The target was a bacterial mRNA interferase, with the sequence: MKTFQCAQIWLVNFDPSFGHEYQKIRPALIIQHEDYIASGNLLTVIPISSQIVNPSELDILITANSRNRLMKNSLLKTKQISSFDKKRFIKLIGRADSEIMAKMNSHLQRFICGK

The starting nanobody, numbered sequentially like the target, was: QVQLVETGGGLVQPGGSLRLSCTASGFTSDQIIFRWVRQAPGKGLEWLSGINDYYDLITYADSVKGRFTISRDNAKNTLYLQMNSLQPDDTAVYFCAADVAPDDIELGPIGGIEYWGQGTQVTVSS

Modelled complex:
């Protein structure tokens, strides 16, 4: 039985997808607060990409290490926030540290229309 | 120089088994995704299976799940495809393929393939 927690990095199946949406199996960061995880079938995530050339304004560099278990230094693609069915989640690979989560929250506040 | 060399193809009767081998050389990274792909006469490429040892992830196409098994011996730098319960529509050229340090983890039917072997013929006929 899969147990999900905020700040976990999972391999997630992004297919089927369309247009400029991310595709294939890739790492993604769970950003959904713990209080909302157990009761639903959906998880809010931000995809992670190893294409670190020409990052966009709100991207966050994640250095690969033993805790996050990314294969390569990567970008958290903050503007590509998605809500996915739990069935898309294949394998837990690691966790983001608190510094990354703090930066993500800051960048997301700038991206989301609310002020 | 990166090379992938397949062996183990041949003629087999329906219901039979074969084990294909793929010897990889010249790779400078341990972040490699290996795949088996086949091409039947007059048809396009069909992805069969993929393995990513870094994440302990193995995937199969539905058409071969339960009959084919992908595995890897890192000490010998060799990829295997054990094929059981072969039928005439499994007749094809079988390729091993690799993608080194991919942008994404691609173990499904879609994705770039950077390196290919020469292929080995498998013929299933009585």
């Amino acid at each position: 039985m899969k147990t999900f927690q905020c700040a976990q990095i999972w391999l997630v199946n992004f297919d089927p997808s369309f247009g400029h949406e991310y595709q294939k199996i890739r790492p993604a960061l769970i950003i959904q607060h713990e209080d909302y995880i157990a009761s639903g079938n959906l998880l809010t995530v931000i995809p992670i990409s190893s294409q670190i050339v020409n990052p966009s304004e709100l991207d966050i560099l994640i250095t690969a290490n033993s805790r996050n278990r990314l294969m390569k230094n990567s970008l958290l693609k903050t503007k590509q926030i998605s809500s996915f069915d739990k069935k898309r989640f294949i394998k837990l690979i690691g966790r983001a540290d608190s510094e990354i989560m703090a930066k993500m929250n800051s960048h997301l506040q700038r991206f989301i229309c609310g002020k | 120089q990166v090379q992938l060399v397949e062996t183990g193809g041949g003629l087999v009767q329906p219901g039979g088994s074969l084990r294909l081998s793929c010897t990889a050389s010249g790779f400078t990274s341990d972040q490699i995704i290996f795949r088996w792909v086949r091409q039947a006469p007059g048809k396009g490429l069909e992805w069969l299976s993929g393995i990513n040892d870094y994440y302990d992830l193995i995937t199969y196409a539905d058409s071969v799940k339960g009959r084919f098994t992908i595995s890897r011996d890192n000490a010998k730098n060799t990829l295997y495809l054990q094929m059981n319960s072969l039928q005439p529509d499994d007749t094809a050229v079988y390729f091993c393929a690799a993608d080194v340090a991919p942008d994404d983890i691609e173990l499904g039917p879609i994705g770039g393939i950077e390196y290919w072997g020469q292929g080995t013929q498998v013929t299933v006929s009585s």

All structures and outcomes described here are computational predictions, and none has been checked by experiment.

The first step, Y54A with Y55L, ranked far worse than the starting design and gave no reliable binding pose. In the binder's CDR2, Tyr55 had rested against target Leu11, Met71 and Ile93 and hydrogen-bonded to the backbone of Arg69 and Met71, while Tyr54 also touched Met71. The smaller replacements probably covered this nonpolar patch less well.

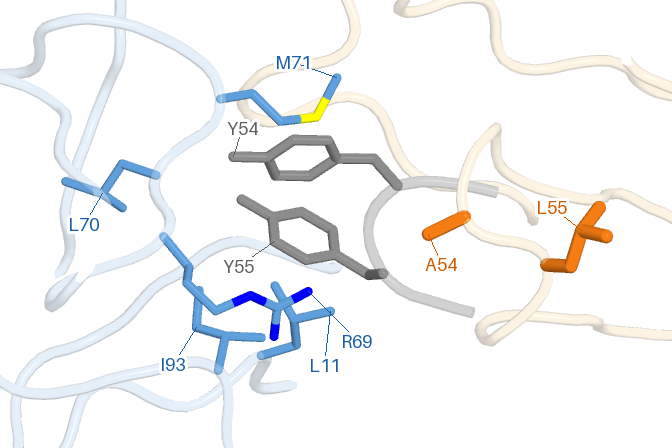
Y54A and Y55L are overlaid on the starting pose near target Leu11, Met71 and Ile93, with old side chains gray, new ones orange and target residues blue. These views use one predicted model apiece and draw its polar contacts as dashes; only those that persist from model to model count as bonds in the text.

Combining L57V, D104S and E106R gave a poorer predicted binder whose placement was uncertain. Binder Leu57 had only grazed the target, but Asp104 and Glu106 in CDR3 had formed salt bridges with target Arg26 and Lys24, respectively. Removing both acids and adding a positive charge may have suited this basic surface poorly.

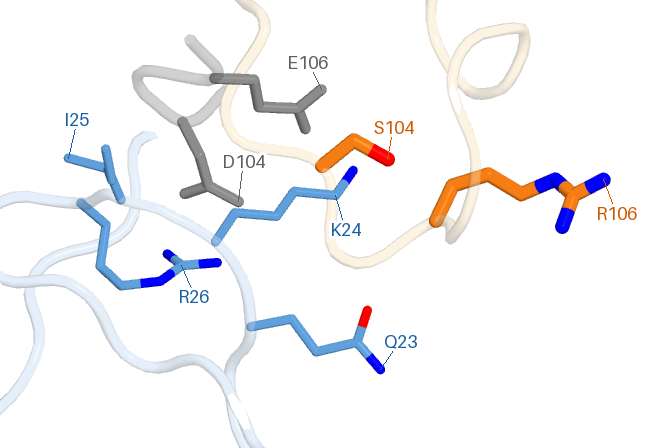
D104S and E106R are overlaid on the starting pose beside target Lys24 and Arg26.

The pair A101E and I110V underperformed in silico. The backbone of binder Ala101 had hydrogen-bonded to target Lys72, while Ile110 had no persistent partner. A glutamate near a lysine might seem favorable, but without a dependable pose the decline remained unexplained.

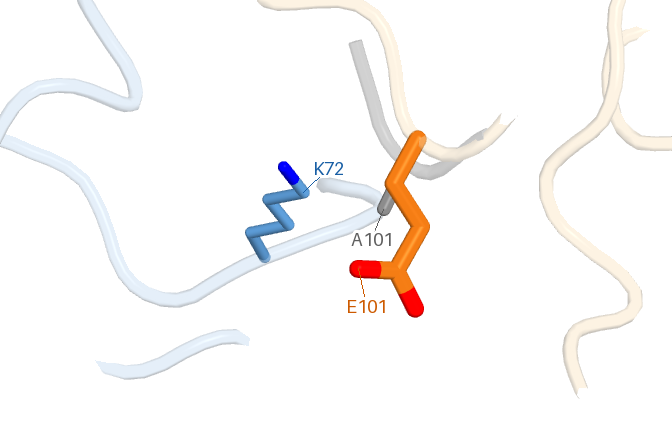
A101E is shown with target Lys72.

With Y54E, Y55F and G112Q, the design ranked far worse and could not be placed confidently. Binder position 55 kept its ring but lost the hydroxyl able to bond to the target backbone, and position 54 became charged where it had met target Met71. Either swap could have mattered, as could replacing the flexible Gly112, although it had made no lasting contact.

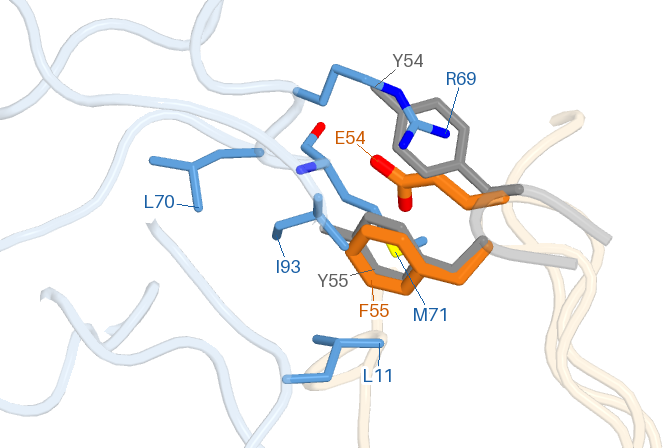
Y54E and Y55F are overlaid on the starting pose near target Leu11, Arg69 and Met71.

The next step introduced N52L, A101P and E106I, outperformed the starting design in silico, and became the parent for further swaps. Binder Leu52, like the asparagine before it, only brushed target Met71. Pro101, which lacks a backbone NH, lost the hydrogen bond to target Lys72, and Ile106 gave up the salt bridge to Lys24. Elsewhere, binder Gln31 lost its bond to the Met71 backbone, while Pro109 settled against target Tyr22. These contacts hardly explained the gain, though proline may have stiffened CDR3 in a useful shape.

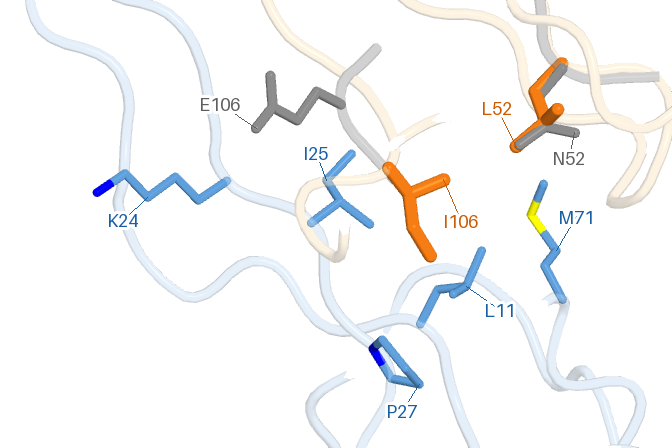
N52L and E106I are shown with target Lys24, Ile25 and Met71.

P109R alone ranked better and was carried forward. Arg109 gave up the contact with target Tyr22 and scarcely reached Glu21. However, binder Leu57 now lay against target Leu11, and Asp103 traded a hydrogen bond to target Gln51 for bonds to Ser49 and the Ser50 backbone. The benefit may therefore have come indirectly, through a resettling of the loop.

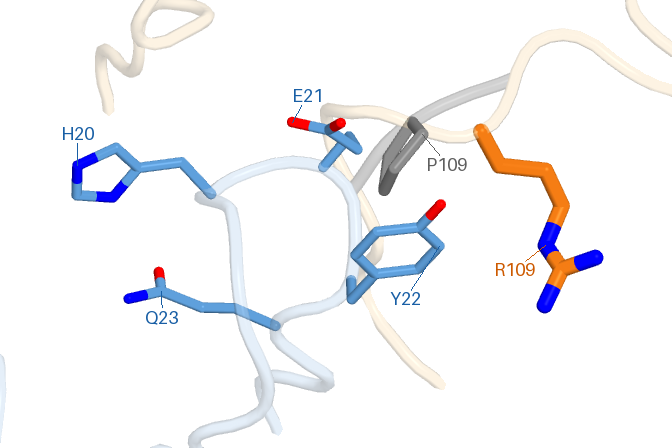
P109R is shown with target Glu21 and Tyr22.

Swapping the same position again, R109I, left the ranking about level, and the parent kept arginine. Isoleucine also merely skimmed target Glu21, suggesting that the previous gain had not required a positive charge.

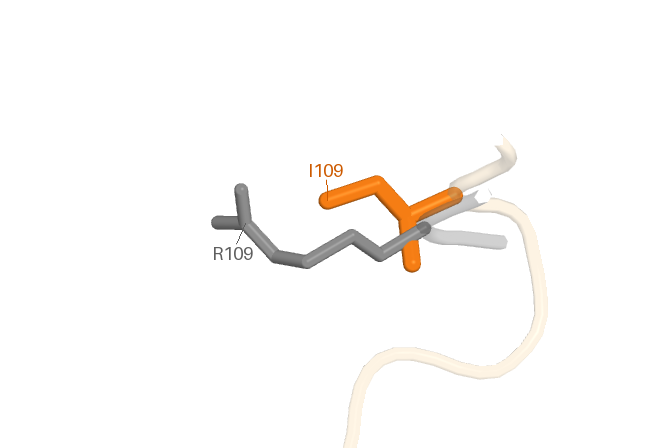
R109I is shown with no target residue near enough to draw.

Together, Q31D, Y54R and D104N made a poorer predicted binder. Binder Asp31 and Arg54 still touched target Met71, and Arg54 added a hydrogen bond to the Leu70 backbone. The neutral Asn104 stayed against target Arg26 but lost the salt bridge, a plausible cause that this step did not isolate.

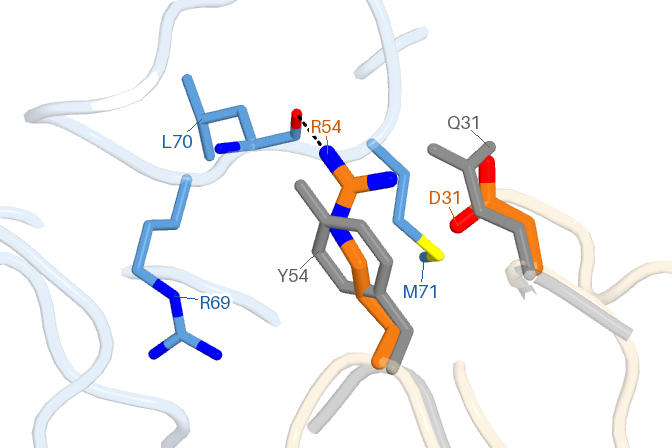
Q31D and Y54R are shown with target Arg69, Leu70 and Met71.

The combination of Y55D, D103T and I106D ranked far worse, and no trustworthy pose emerged. Small charged groups replaced binder Tyr55 on the nonpolar patch and Ile106 against target Lys24, probably sacrificing packing. Threonine may also have disturbed the hydrogen bonds from Asp103 to target Ser49 and Ser50.

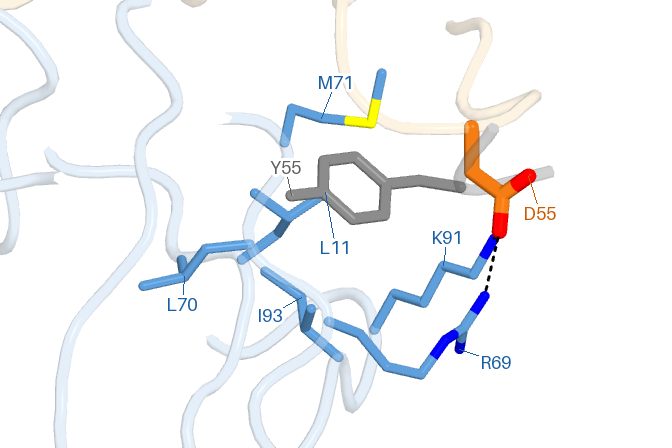
Y55D is shown with target Leu11, Arg69, Met71 and Ile93.

A variant carrying Q31S, V100K and I110A roughly matched the parent in silico and was not retained. Binder Ser31 still reached target Met71, and positions 100 and 110 had no stable contact before or after, which probably explained their tolerance.

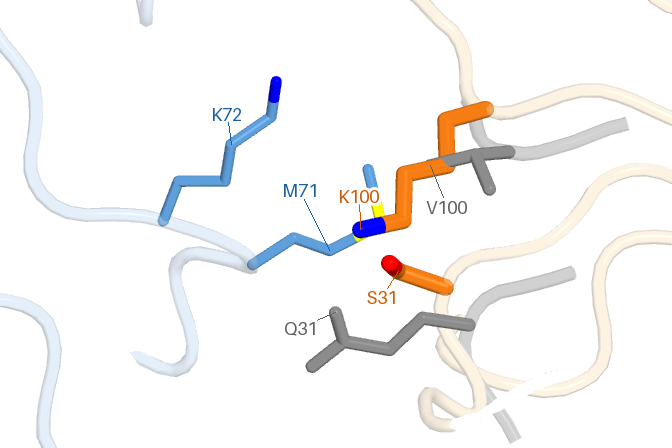
Q31S and V100K are shown with target Met71 and Lys72.

Introducing Y55W, L57I and I106R produced a far poorer predicted binder. Binder Trp55 still covered target Leu11, Met71 and Ile93, but lost the packing against Arg69 and the hydrogen bond to the Met71 backbone. Ile57 stayed on Leu11, and Arg106 spread along target Tyr22, Gln23 and Lys24. Binder Asp103 gained a salt bridge to target Arg26 but left Gln51, while binder Trp47 and Ile105 lost their packing against Glu21 and Ile25, respectively. The larger ring, or the positive charge beside Lys24, may have unsettled the fit.

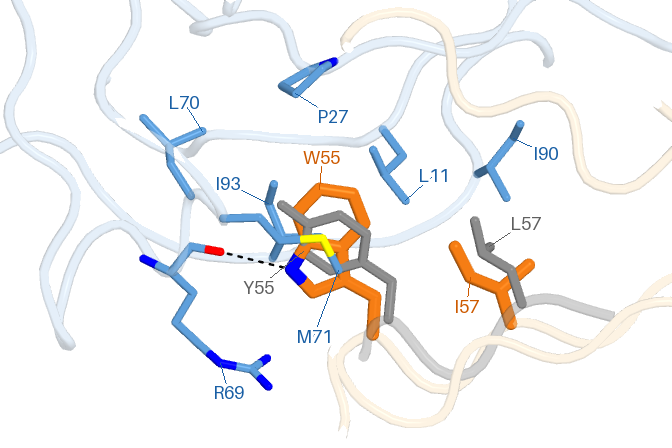
Y55W and L57I are shown with target Leu11, Arg69, Met71 and Ile93.

Y54F, Y55I and G108I together underperformed by a large margin in silico, leaving the binding geometry unresolved. Isoleucine at binder position 55 offered neither ring nor hydroxyl, so hydrophobicity alone seemed insufficient there, although the accompanying swaps could have contributed.

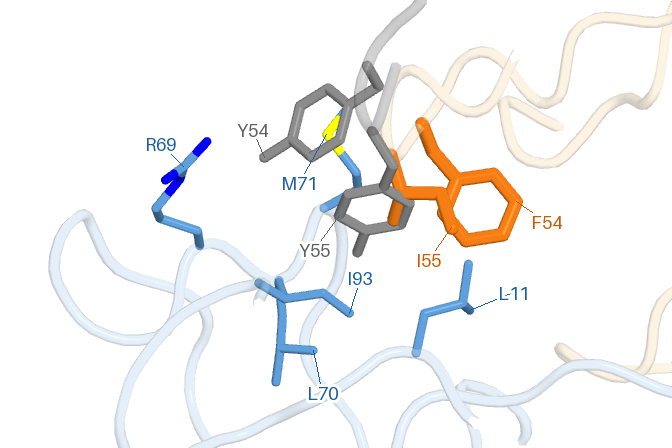
Y54F and Y55I are shown with target Leu11, Met71 and Ile93.

The ranking changed little with D103E and G108M, and the parent stood. Binder Glu103 reproduced the hydrogen bonds to target Ser49 and Ser50, suggesting that either acid could serve. Met108 gained packing against target His20 and Glu21, while binder Trp47 lost its own against Glu21.

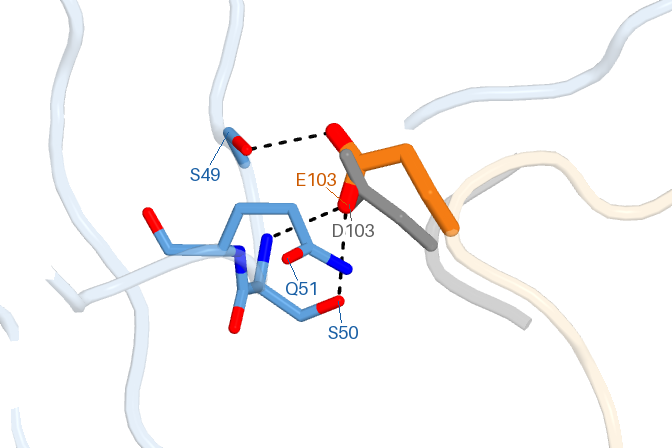
D103E is shown with target Ser49, Ser50 and Gln51.

D104E ranked about the same as the parent and was not adopted. The longer acid preserved the salt bridge to target Arg26 and also lay against Lys24, so charge appeared to matter more here than length.

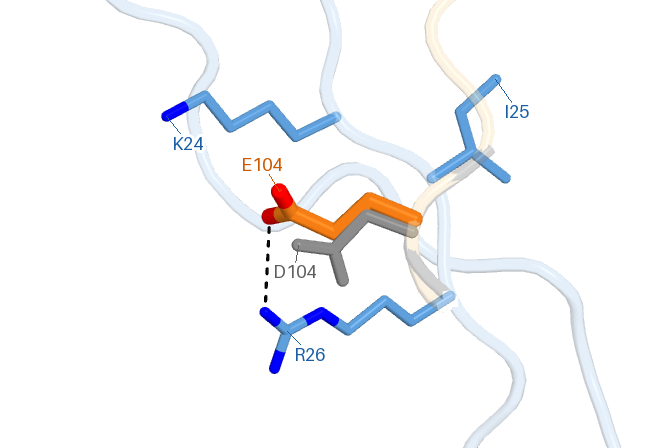
D104E is shown with target Lys24 and Arg26.

Tried alone, Q31D performed on a par with the parent in silico and was set aside. Contact with target Met71 persisted, binder Ile106 reached target Tyr22, and binder Asp62 came near the similarly charged target Glu21. This result pointed to Y54R, D104N or the combination as the source of the earlier decline involving Q31D.

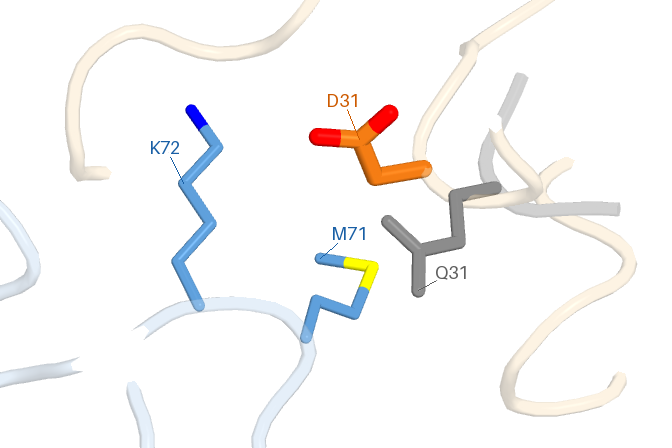
Q31D is shown with target Met71 and Lys72.

Pairing Y54F with G108S yielded a better predicted binder, which became the parent. Binder Phe54 kept the backbone hydrogen bond to target Arg69 and extended its packing from Met71 to Leu70, while Ser108 came to rest on target Tyr22. The added packing plausibly outweighed the approach of binder Asp62 to target Glu21, but neither swap could be credited separately. Because Phe54 was acceptable here, the earlier loss involving it more likely arose from Y55I or G108I.

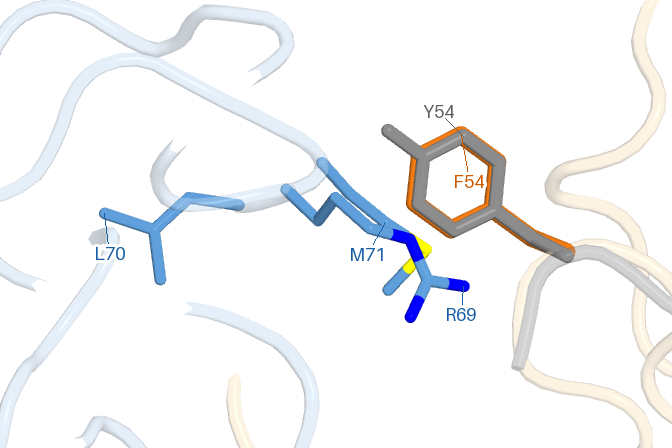
Y54F is shown with target Arg69, Leu70 and Met71.

F54Y with I105L ranked far worse and was discarded. Binder Tyr54 lost the contact with target Leu70. Leu105 kept its packing against target Ile25 and Met71 and its main-chain hydrogen bond to Ile25, and it added Leu11. Nearby, the salt bridge to target Arg26 passed from binder Asp104 to Asp103, and Pro102 lost its backbone bond to target Ser50, although Asp62 no longer crowded Glu21. Since earlier parents had carried Tyr54, a shift of CDR3 caused by leucine's different branching was a plausible but unproven contributor.

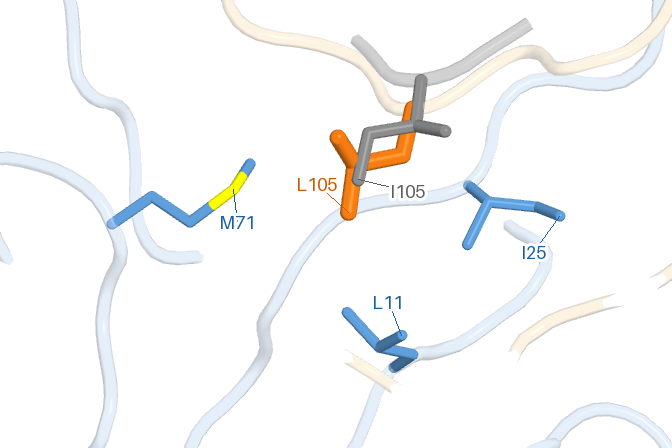
I105L is shown with target Leu11, Ile25 and Met71.

The best design overall carried N52L, Y54F, A101P, E106I, G108S and P109R. It ranked far better than the start, and its interface was predicted with confidence.

Its sequence was: QVQLVETGGGLVQPGGSLRLSCTASGFTSDQIIFRWVRQAPGKGLEWLSGILDFYDLITYADSVKGRFTISRDNAKNTLYLQMNSLQPDDTAVYFCAADVPPDDIILSRIGGIEYWGQGTQVTVSS

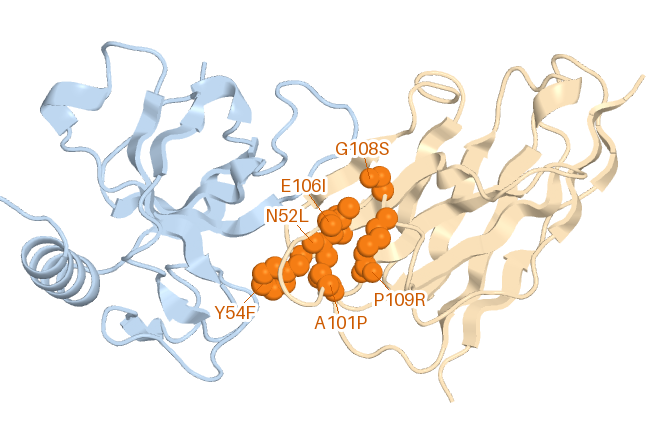
The final complex is shown with the target pale blue, the binder pale orange and the side chains that differ from the start as orange spheres.

The predictions favored a binder that covered the target's nonpolar patch of Leu11, Met71 and Ile93 while hydrogen-bonding to the neighboring backbone. Tyrosine at binder position 55 did both, and every variant replacing it ranked far worse, though each also carried other swaps. The best arrangement supported it with Phe54 against target Leu70 and Met71, Leu57 against Leu11, and Ile105 against Ile25 and Met71.

In CDR3, the predictions favored an acid at 103 for target Ser49 and Ser50 and another at 104 for Arg26, with aspartate or glutamate acceptable at either. Pro101, Ile106 and Ser108 belonged to favorable combinations, and arginine or isoleucine at 109 served better than proline. Binder positions 31, 100 and 110 tolerated change. The swaps to avoid, judging from combined edits, were replacing Tyr55, removing the ring at 54, neutralizing 104, placing arginine at 106 beside target Lys24, and exchanging Ile105 for leucine.